# Review of a helical minibinder against MsrA

The binder covered a mixed surface on peptide methionine sulfoxide reductase MsrA, where helices presented aromatic, aliphatic and charged side chains beside a largely polar loop. The binder had 74 residues and met this surface with two helices. All structures and binding effects described here were computed, not measured.

Target sequence: MSDAANEPQGTAVPGAERPERTEVATFGAGCFWKPEALYREVPGVVDTAVGYEGGHVANPSYEQVCSGTTGHAEVVRVTYDPEKVSYEELLDRFWDMHDPTQVNRQGPDIGDQYRTVIFTHTPEQEEAAQASKAERQKQYRDPIATSIEPATGFWMAEGYHQCYFEQRRSGSGLLGSLLGR

Starting binder: SEEGLTPEERRQRNLERYTIGFIAQVRKFQAALAYYLELRRTGSGSPEELEDERERLPGYIDLIIYSFRQIERQ

Modelled complex:
Amino acid sequence: MSDAANEPQGTAVPGAERPERTEVATFGAGCFWKPEALYREVPGVVDTAVGYEGGHVANPSYEQVCSGTTGHAEVVRVTYDPEKVSYEELLDRFWDMHDPTQVNRQGPDIGDQYRTVIFTHTPEQEEAAQASKAERQKQYRDPIATSIEPATGFWMAEGYHQCYFEQRRSGSGLLGSLLGR
Amino acid sequence: SEEGLTPEERRQRNLERYTIGFIAQVRKFQAALAYYLELRRTGSGSPEELEDERERLPGYIDLIIYSFRQIERQ
């Protein structure tokens, strides 16, 4: 059982009630800015964070990940209330938000950092992800390229990446603070 | 990690990392810009997609500038 006080917390979804028990799902669907924005709109999601997972470099920087040498994917970590939204519903949103047949890229974003991937936190999540992938494959001519892998550790991305679209729309993004604005 | 590095060795490592990052970010910006301009030219994609792709571009510019300033500081 992880102690919430010792884990890096994501950014709370405004107005979301945080229940006593939450669950965590982790997805890579290309550049992590848009997937985070989309999951923050889902009723039952209580916080999100963007970061890096699946590679071999500990505590990576965005610059290191962009070099293509770390093995990390850009991912969104979704903390949710299982009484309000199921993992299967999060999987359906995952398939709908990107082209899962692209290999080591998503649209114009080329590199293994943009690969389609599901990092599973429990055997139940692995089973659900495999079943969901098999069912979704019926909708695609090309093979779904999404890998389903055990979660091995999430590395929080820099603050200027968190809630990127929300920050820009507010006019006071964390990137401005980084650059001294 | 900074373990066992002299100040000069740390400076050279930082220079290399920021230089690699700078080049990668310029290439990503070029691809993102080309994609946005193509969406705009063809009218393909939803209005939301077009806006999202447009809003990504300044973020890459800021990261490019940040990386360049770090290079200068080495």
């Amino acid at each position: 059982m992880s102690d919430a006080a010792n884990e890096p917390q994501g950014t709370a979804v405004p107005g979301a009630e945080r229940p006593e028990r939450t669950e965590v799902a982790t997805f890579g669907a290309g550049c992590f800015w848009k997937p985070e924005a989309l999951y923050r709109e889902v009723p039952g999601v209580v916080d999100t964070a963007v970061g890096y997972e699946g590679g071999h470099v500990a505590n990576p920087s965005y610059e290191q990940v962009c070099s293509g040498t770390t093995g990390h994917a850009e991912v969104v970590r979704v903390t949710y209330d299982p009484e309000k939204v199921s993992y299967e519903e999060l999987l359906d949103r995952f398939w709908d938000m990107h082209d899962p047949t692209q290999v080591n890229r998503q649209g114009p974003d080329i590199g293994d950092q943009y690969r389609t991937v599901i990092f599973t936190h429990t055997p139940e999540q692995e089973e659900a992800a495999q079943a969901s992938k098999a069912e979704r494959q019926k909708q695609y001519r090309d093979p779904i390229a999404t890998s389903i892998e055990p979660a091995t550790g999430f590395w929080m991305a820099e603050g200027y990446h968190q809630c990127y679209f929300e920050q820009r729309r507010s006019g006071s993004g964390l990137l401005g603070s980084l650059l001294g604005r | 990690s900074e373990e066992g590095l002299t100040p000069e060795e740390r400076r050279q490592r930082n220079l290399e990392r920021y230089t690699i990052g700078f080049i990668a970010q310029v290439r990503k910006f070029q691809a993102a810009l080309a994609y946005y301009l193509e969406l705009r030219r063809t009218g393909s994609g939803s209005p939301e997609e077009l806006e999202d792709e447009r809003e990504r571009l300044p973020g890459y510019i800021d990261l490019i500038i940040y990386s360049f300033r770090q290079i200068e500081r080495q």

Each design was made from, and compared with, the best one so far, called the parent. Substitutions are always in the binder and were carried forward only where stated.

## The aromatic patch and its acidic edge

The design p.Tyr60Arg + p.Leu63Phe was predicted to destabilize the complex severely. Binder Arg60 hydrogen-bonded to target Tyr62, which the tyrosine had only grazed. Binder Phe63 kept leucine's contacts with target Tyr62, Tyr160 and His161 and added Trp33 and Leu174. The larger ring may have crowded this patch, but neither substitution was isolated.

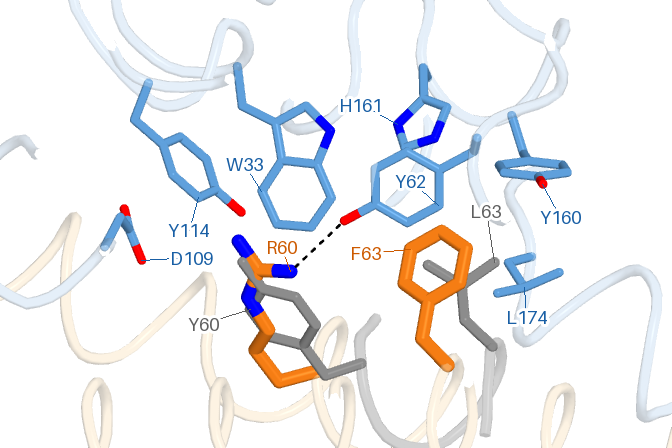
Substitutions p.Tyr60Arg + p.Leu63Phe near target Trp33, Tyr62 and Tyr160, with old side chains gray, new ones orange and target residues blue. Each close-up shows one of several predicted models, with close polar atoms joined by dashes; some don't hold up in repeat predictions, and the text doesn't count them.

With p.Gln25Arg + p.Arg69Thr, predicted binding was much weaker. Both positions had been marginal; now binder Arg25 formed a salt bridge with target Glu63, and binder Thr69 met target Leu178. Losses elsewhere, including the hydrogen bond from binder Lys28 to target Gln113, may have outweighed these gains.

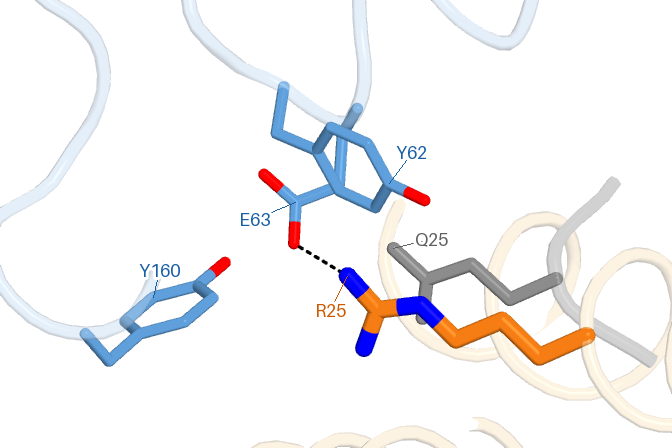
Substitution p.Gln25Arg beside target Tyr62, Glu63 and Tyr160.

## The polar loop and the C-terminal region

For p.Gly59Ala + p.Asp62Thr, the predicted effect was strongly negative. In the parent, binder Gly59 made a backbone hydrogen bond to target Tyr164, and binder Asp62 lay against target Leu179. The variant could not be placed reliably, so crowding by the added methyl group and loss of charge remained only possible causes.

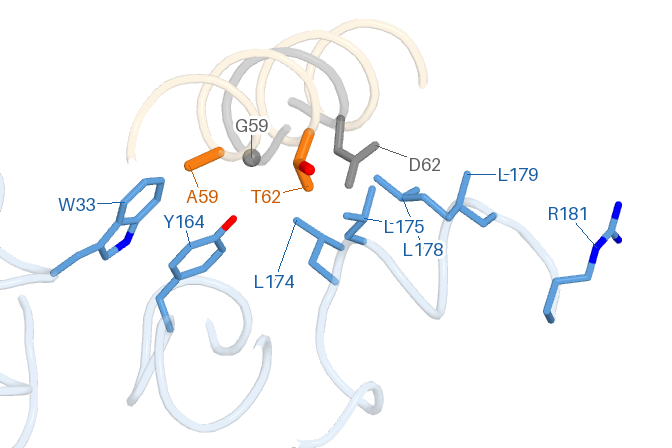
Substitutions p.Gly59Ala + p.Asp62Thr with target Trp33, Tyr164 and Leu179.

The pair p.Lys28Tyr + p.Leu63Asp was expected to reduce affinity sharply. No dependable binding mode emerged. Binder Lys28 had rested on target Cys66 and hydrogen-bonded to Gln113 and Tyr114, while binder Leu63 had sat among aromatic rings. Burying a carboxylate there would probably be costly, as would losing the lysine's amine.

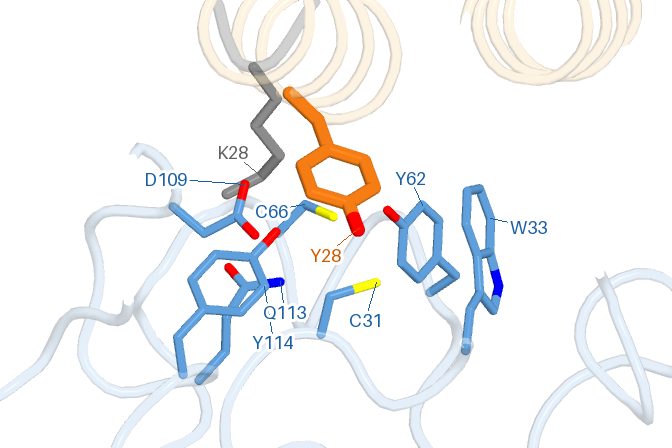
Substitution p.Lys28Tyr, overlaid on the parent's pose, with target Cys66, Gln113 and Tyr114.

With p.Tyr35Ile alone, the modelled interface deteriorated greatly. Binder Tyr35 had leaned on target Pro108, and the variant's position was uncertain. Aromatic rings stack well on proline, and branched isoleucine probably could not replace that flat face.

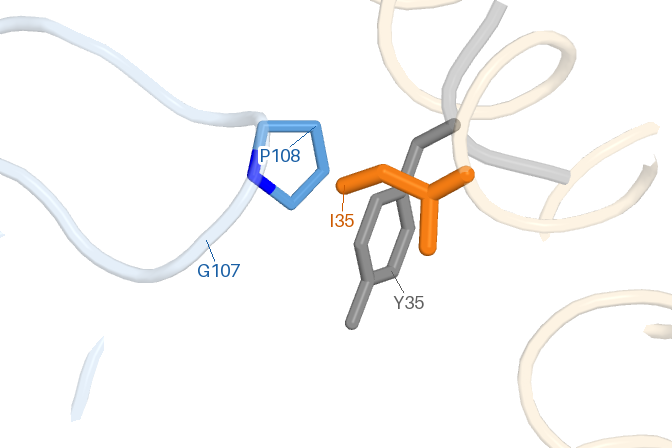
Substitution p.Tyr35Ile beside target Gly107 and Pro108.

The substitution p.Arg69Val left predicted binding about the same. Arginine had only brushed target Leu179, whereas valine settled against Leu178. Target Tyr164 exchanged backbone hydrogen bonds from binder Glu55 and Gly59 for a bond to binder Asp62, so gains and losses may have balanced.

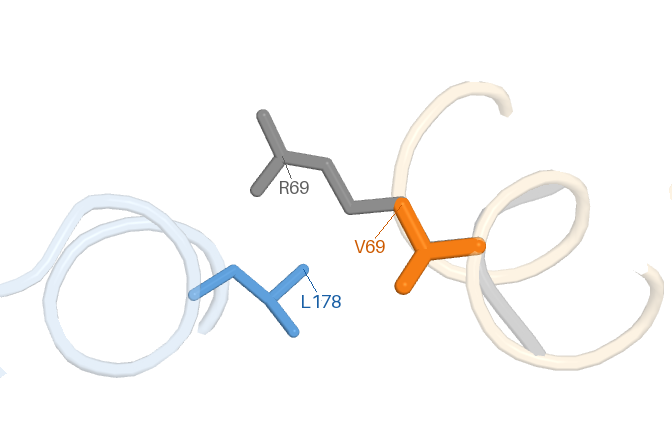
Substitution p.Arg69Val near target Leu178, with the parent overlaid on the new pose.

The design p.Asp52Tyr + p.Leu63Gln was predicted to destabilize the complex. Binder position 52 traded salt bridges with target Lys34 and Arg169 for packing against Lys34 and Phe165. Binder Gln63 hydrogen-bonded to target Tyr160 but lacked leucine's contact with His161. Lost charge pairing or a polar amide among the rings could have been responsible.

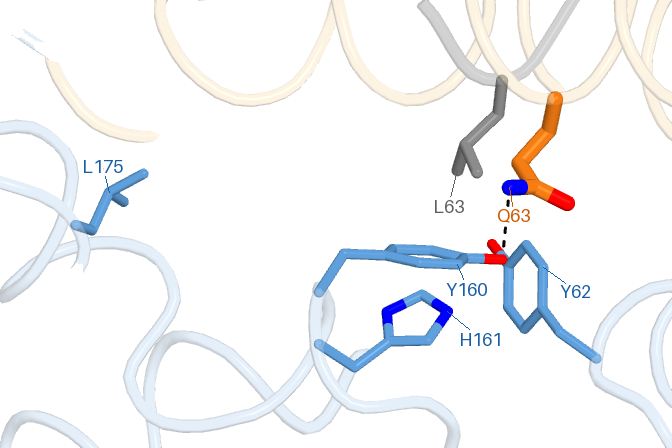
Substitution p.Leu63Gln among target Tyr62, Tyr160 and His161.

Predicted binding was far weaker for p.Gln25Asn + p.Arg56Asn. Binder Arg56 had lain along target Trp33 and Phe165 while pairing with Asp109; short, neutral asparagine lost the salt bridge and scarcely reached the rings. Binder position 25 stayed marginal, making the missing arginine the likelier, though unproven, cause.

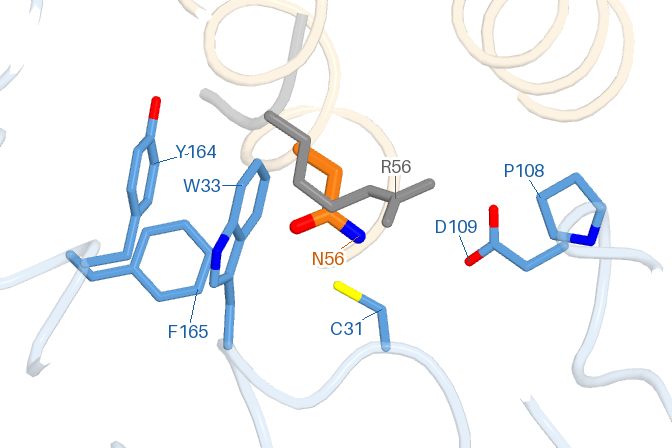
Substitution p.Arg56Asn with target Trp33, Asp109 and Phe165.

On its own, p.Lys28Phe had a large negative predicted effect. The binder adopted a different pose, with its Phe28 against target Leu178. A phenyl ring cannot reproduce lysine's hydrogen bonds to target Gln113 and Tyr114, which suggested that those bonds helped position helix 1.

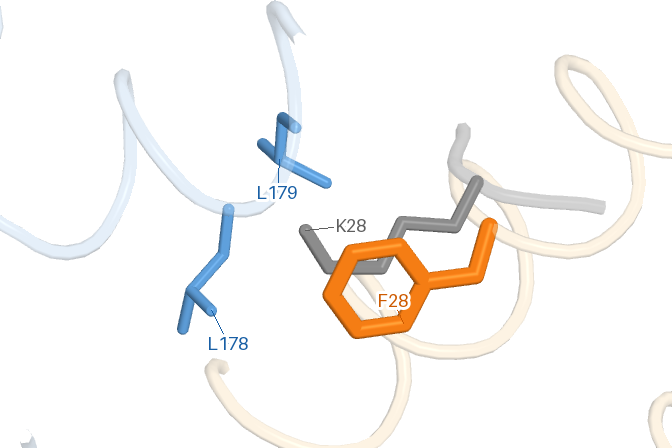
Substitution p.Lys28Phe near target Leu178 and Leu179, with the parent overlaid on the new pose.

## The charged rims

The substitution p.Glu55Asp was expected to enhance affinity, and this design became the parent. Like glutamate, binder Asp55 made a backbone hydrogen bond to target Tyr164, touched Phe165 and paired with Arg169. These unchanged contacts did not explain the gain, although a shorter side chain has less flexibility to lose on binding.

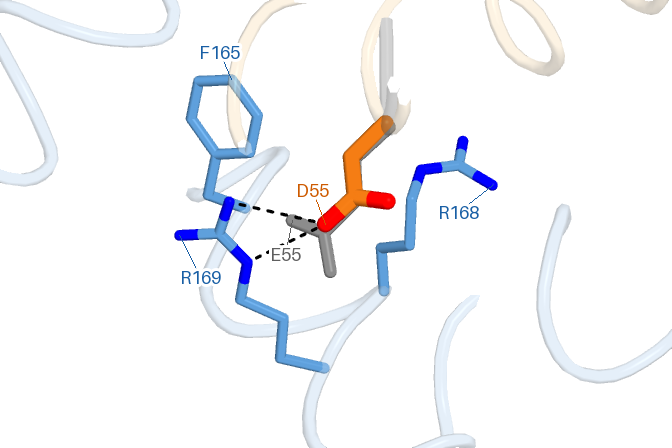
Substitution p.Glu55Asp beside target Phe165, Arg168 and Arg169.

With p.Asp62Leu + p.Ser67Arg, the modelled interface deteriorated. Binder Leu62 preserved packing against target Tyr160, Leu175 and Leu178 but lost aspartate's hydrogen bond to Tyr160. Binder Arg67 gained a salt bridge to target Glu63, yet binder Tyr18, Ile20 and Ala24 lost contacts, possibly reflecting a loosened helix 1.

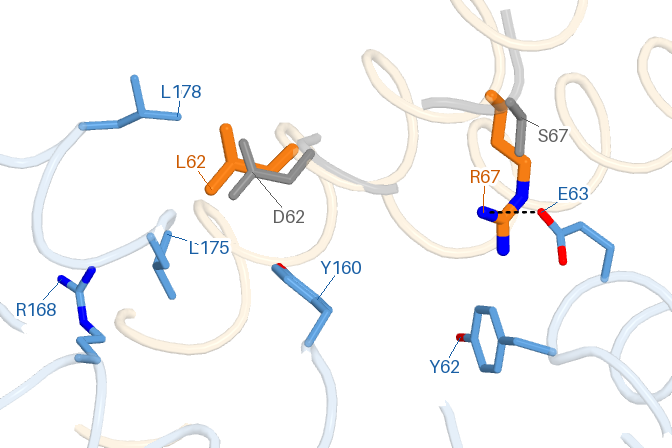
Substitutions p.Asp62Leu + p.Ser67Arg with target Glu63, Tyr160, Leu175 and Leu178.

The substitution p.Arg17Lys was expected to reduce affinity. The side chain's contact moved from target Gln64 to Glu63, and binder Lys28 lost its hydrogen bond to target Gln113. Because charge was conserved, arginine's reach or shape may have mattered in this parent.

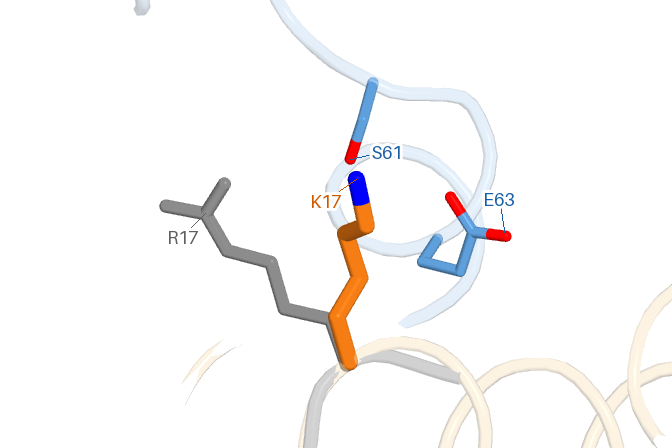
Substitution p.Arg17Lys near target Ser61 and Glu63, with the parent overlaid on the new pose.

The design p.Pro58Asp + p.Ser67His was predicted to stabilize the complex and became the parent, retaining binder Asp55. Binder Asp58 made less contact with target Arg168 than proline had. Binder His67 packed against target Tyr62 and hydrogen-bonded to Glu63, which serine had hardly reached. The pose shifted, and binder Arg17 gained salt bridges to target Glu63 and Glu158. Histidine's polar ring plausibly suited this aromatic, acidic edge, but either substitution could have produced the gain.

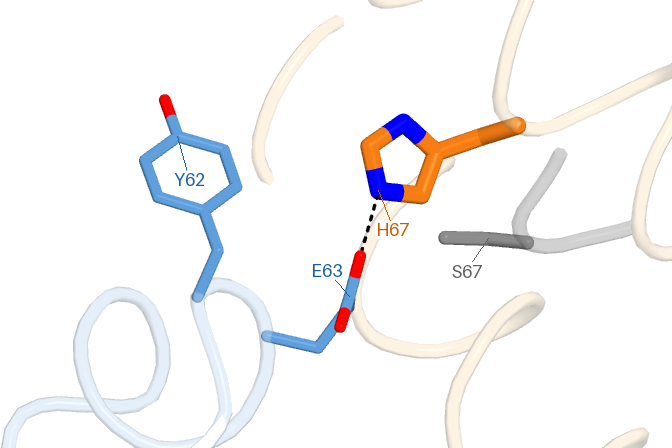
Substitution p.Ser67His beside target Tyr62 and Glu63.

For p.Arg17Lys + p.Ala31Ser, the predicted effect was neutral. Binder Lys17 still touched target Glu63 but lacked arginine's salt bridges. Binder Ser31 hydrogen-bonded to the backbone of target Pro108, a residue alanine had only skimmed, perhaps offsetting that loss.

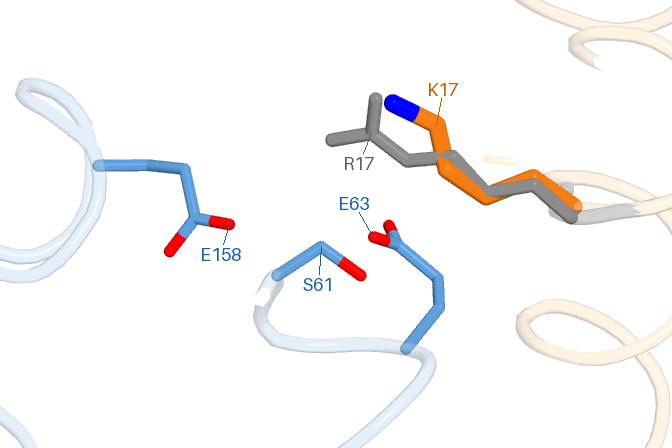
Substitution p.Arg17Lys with target Ser61, Glu63 and Glu158.

With p.Arg17Asn + p.Tyr60Phe, predicted binding was weaker. Binder Asn17 lost the salt bridges, while binder Phe60 lacked the hydroxyl that had bonded to target Asp109 and Tyr114 in this parent. The pose also shifted, and either polar loss could have contributed.

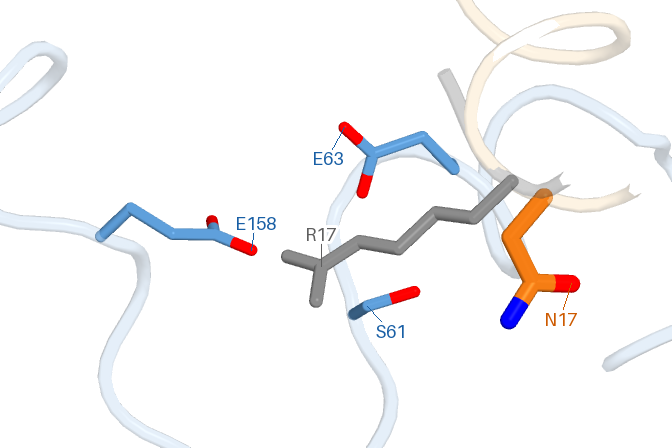
Substitution p.Arg17Asn with target Ser61, Glu63 and Glu158.

## The contact face of helix 2

The pair p.Asp55Thr + p.Asp62Asn had a negative predicted effect. Binder Thr55 kept contact with target Phe165 and added a backbone hydrogen bond to Tyr164. Binder Asn62 lost aspartate's salt bridge to target Arg168 and hydrogen bond to Tyr164, and the binder shifted. Removing negative charge near this basic rim was a plausible cause.

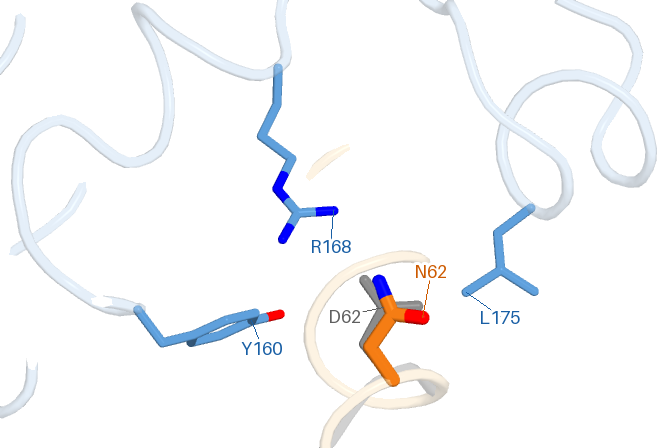
Substitution p.Asp62Asn near target Tyr160, Arg168 and Leu175, with the parent overlaid on the new pose.

The design p.Ala31Ser + p.Tyr60Arg left expected affinity essentially unchanged. Binder Ser31 again bonded to the backbone of target Pro108. Binder Arg60 kept tyrosine's partners, pairing with target Asp109 and hydrogen-bonding to Tyr114. This tolerance hinted that binder Phe63 had driven the first design's result, although the parents differed.

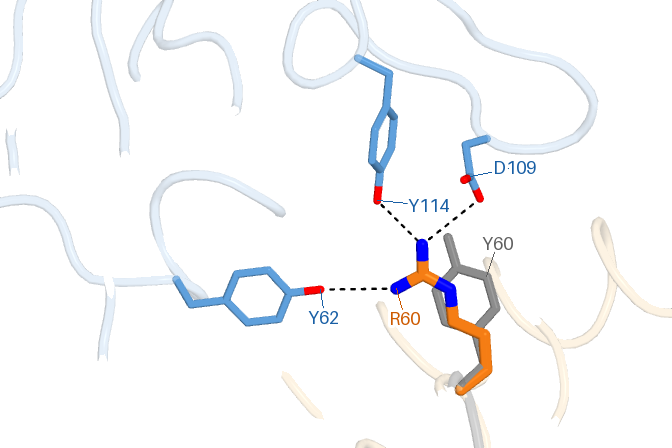
Substitution p.Tyr60Arg among target Tyr62, Asp109 and Tyr114.

With p.Tyr66Leu, the modelled interface neither improved nor deteriorated appreciably. Leucine kept the contact with target Tyr160 and exchanged target Leu174 for Leu178, suggesting that this hydrophobic patch did not require a ring.

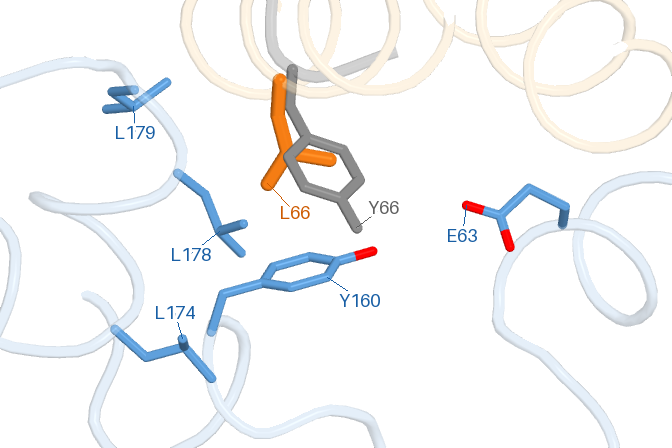
Substitution p.Tyr66Leu beside target Tyr160, Leu174 and Leu178.

## The whole interface

The best design carried p.Glu55Asp + p.Pro58Asp + p.Ser67His. Its predicted binding was far stronger than the starting binder's, and its interface was modelled with confidence.

Final binder: SEEGLTPEERRQRNLERYTIGFIAQVRKFQAALAYYLELRRTGSGSPEELEDERDRLDGYIDLIIYHFRQIERQ

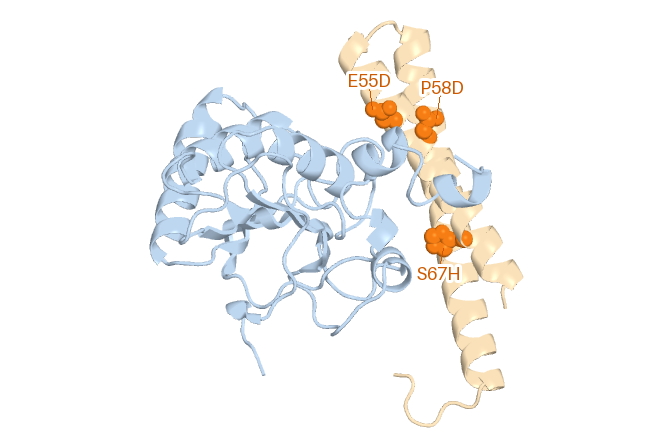
The final complex, with the target pale blue, the binder pale orange and the side chains from p.Glu55Asp + p.Pro58Asp + p.Ser67His as orange spheres.

On binder helix 1, the predictions favored lysine at 28 for target Gln113 and Tyr114, tyrosine at 35 against target Pro108, and arginine at 17 near target Glu63 and Glu158. On helix 2, they favored aspartate over glutamate at 55.

Paired substitutions gave less certain support for acids at binder positions 52 and 62, facing target Lys34 and Arg168, and for arginine at 56 and a hydrogen-bond donor at 60, facing target Asp109. The same held for leucine at 63 in the aromatic patch, and for histidine at 67 together with aspartate at 58. Binder positions 66 and 69 tolerated aliphatic replacements.

The predictions argued against aromatic rings at binder position 28, bulkier or polar residues at 63, and neutralizing the charges that pair with the target. Added contacts alone were a poor guide, especially when existing polar bonds were lost.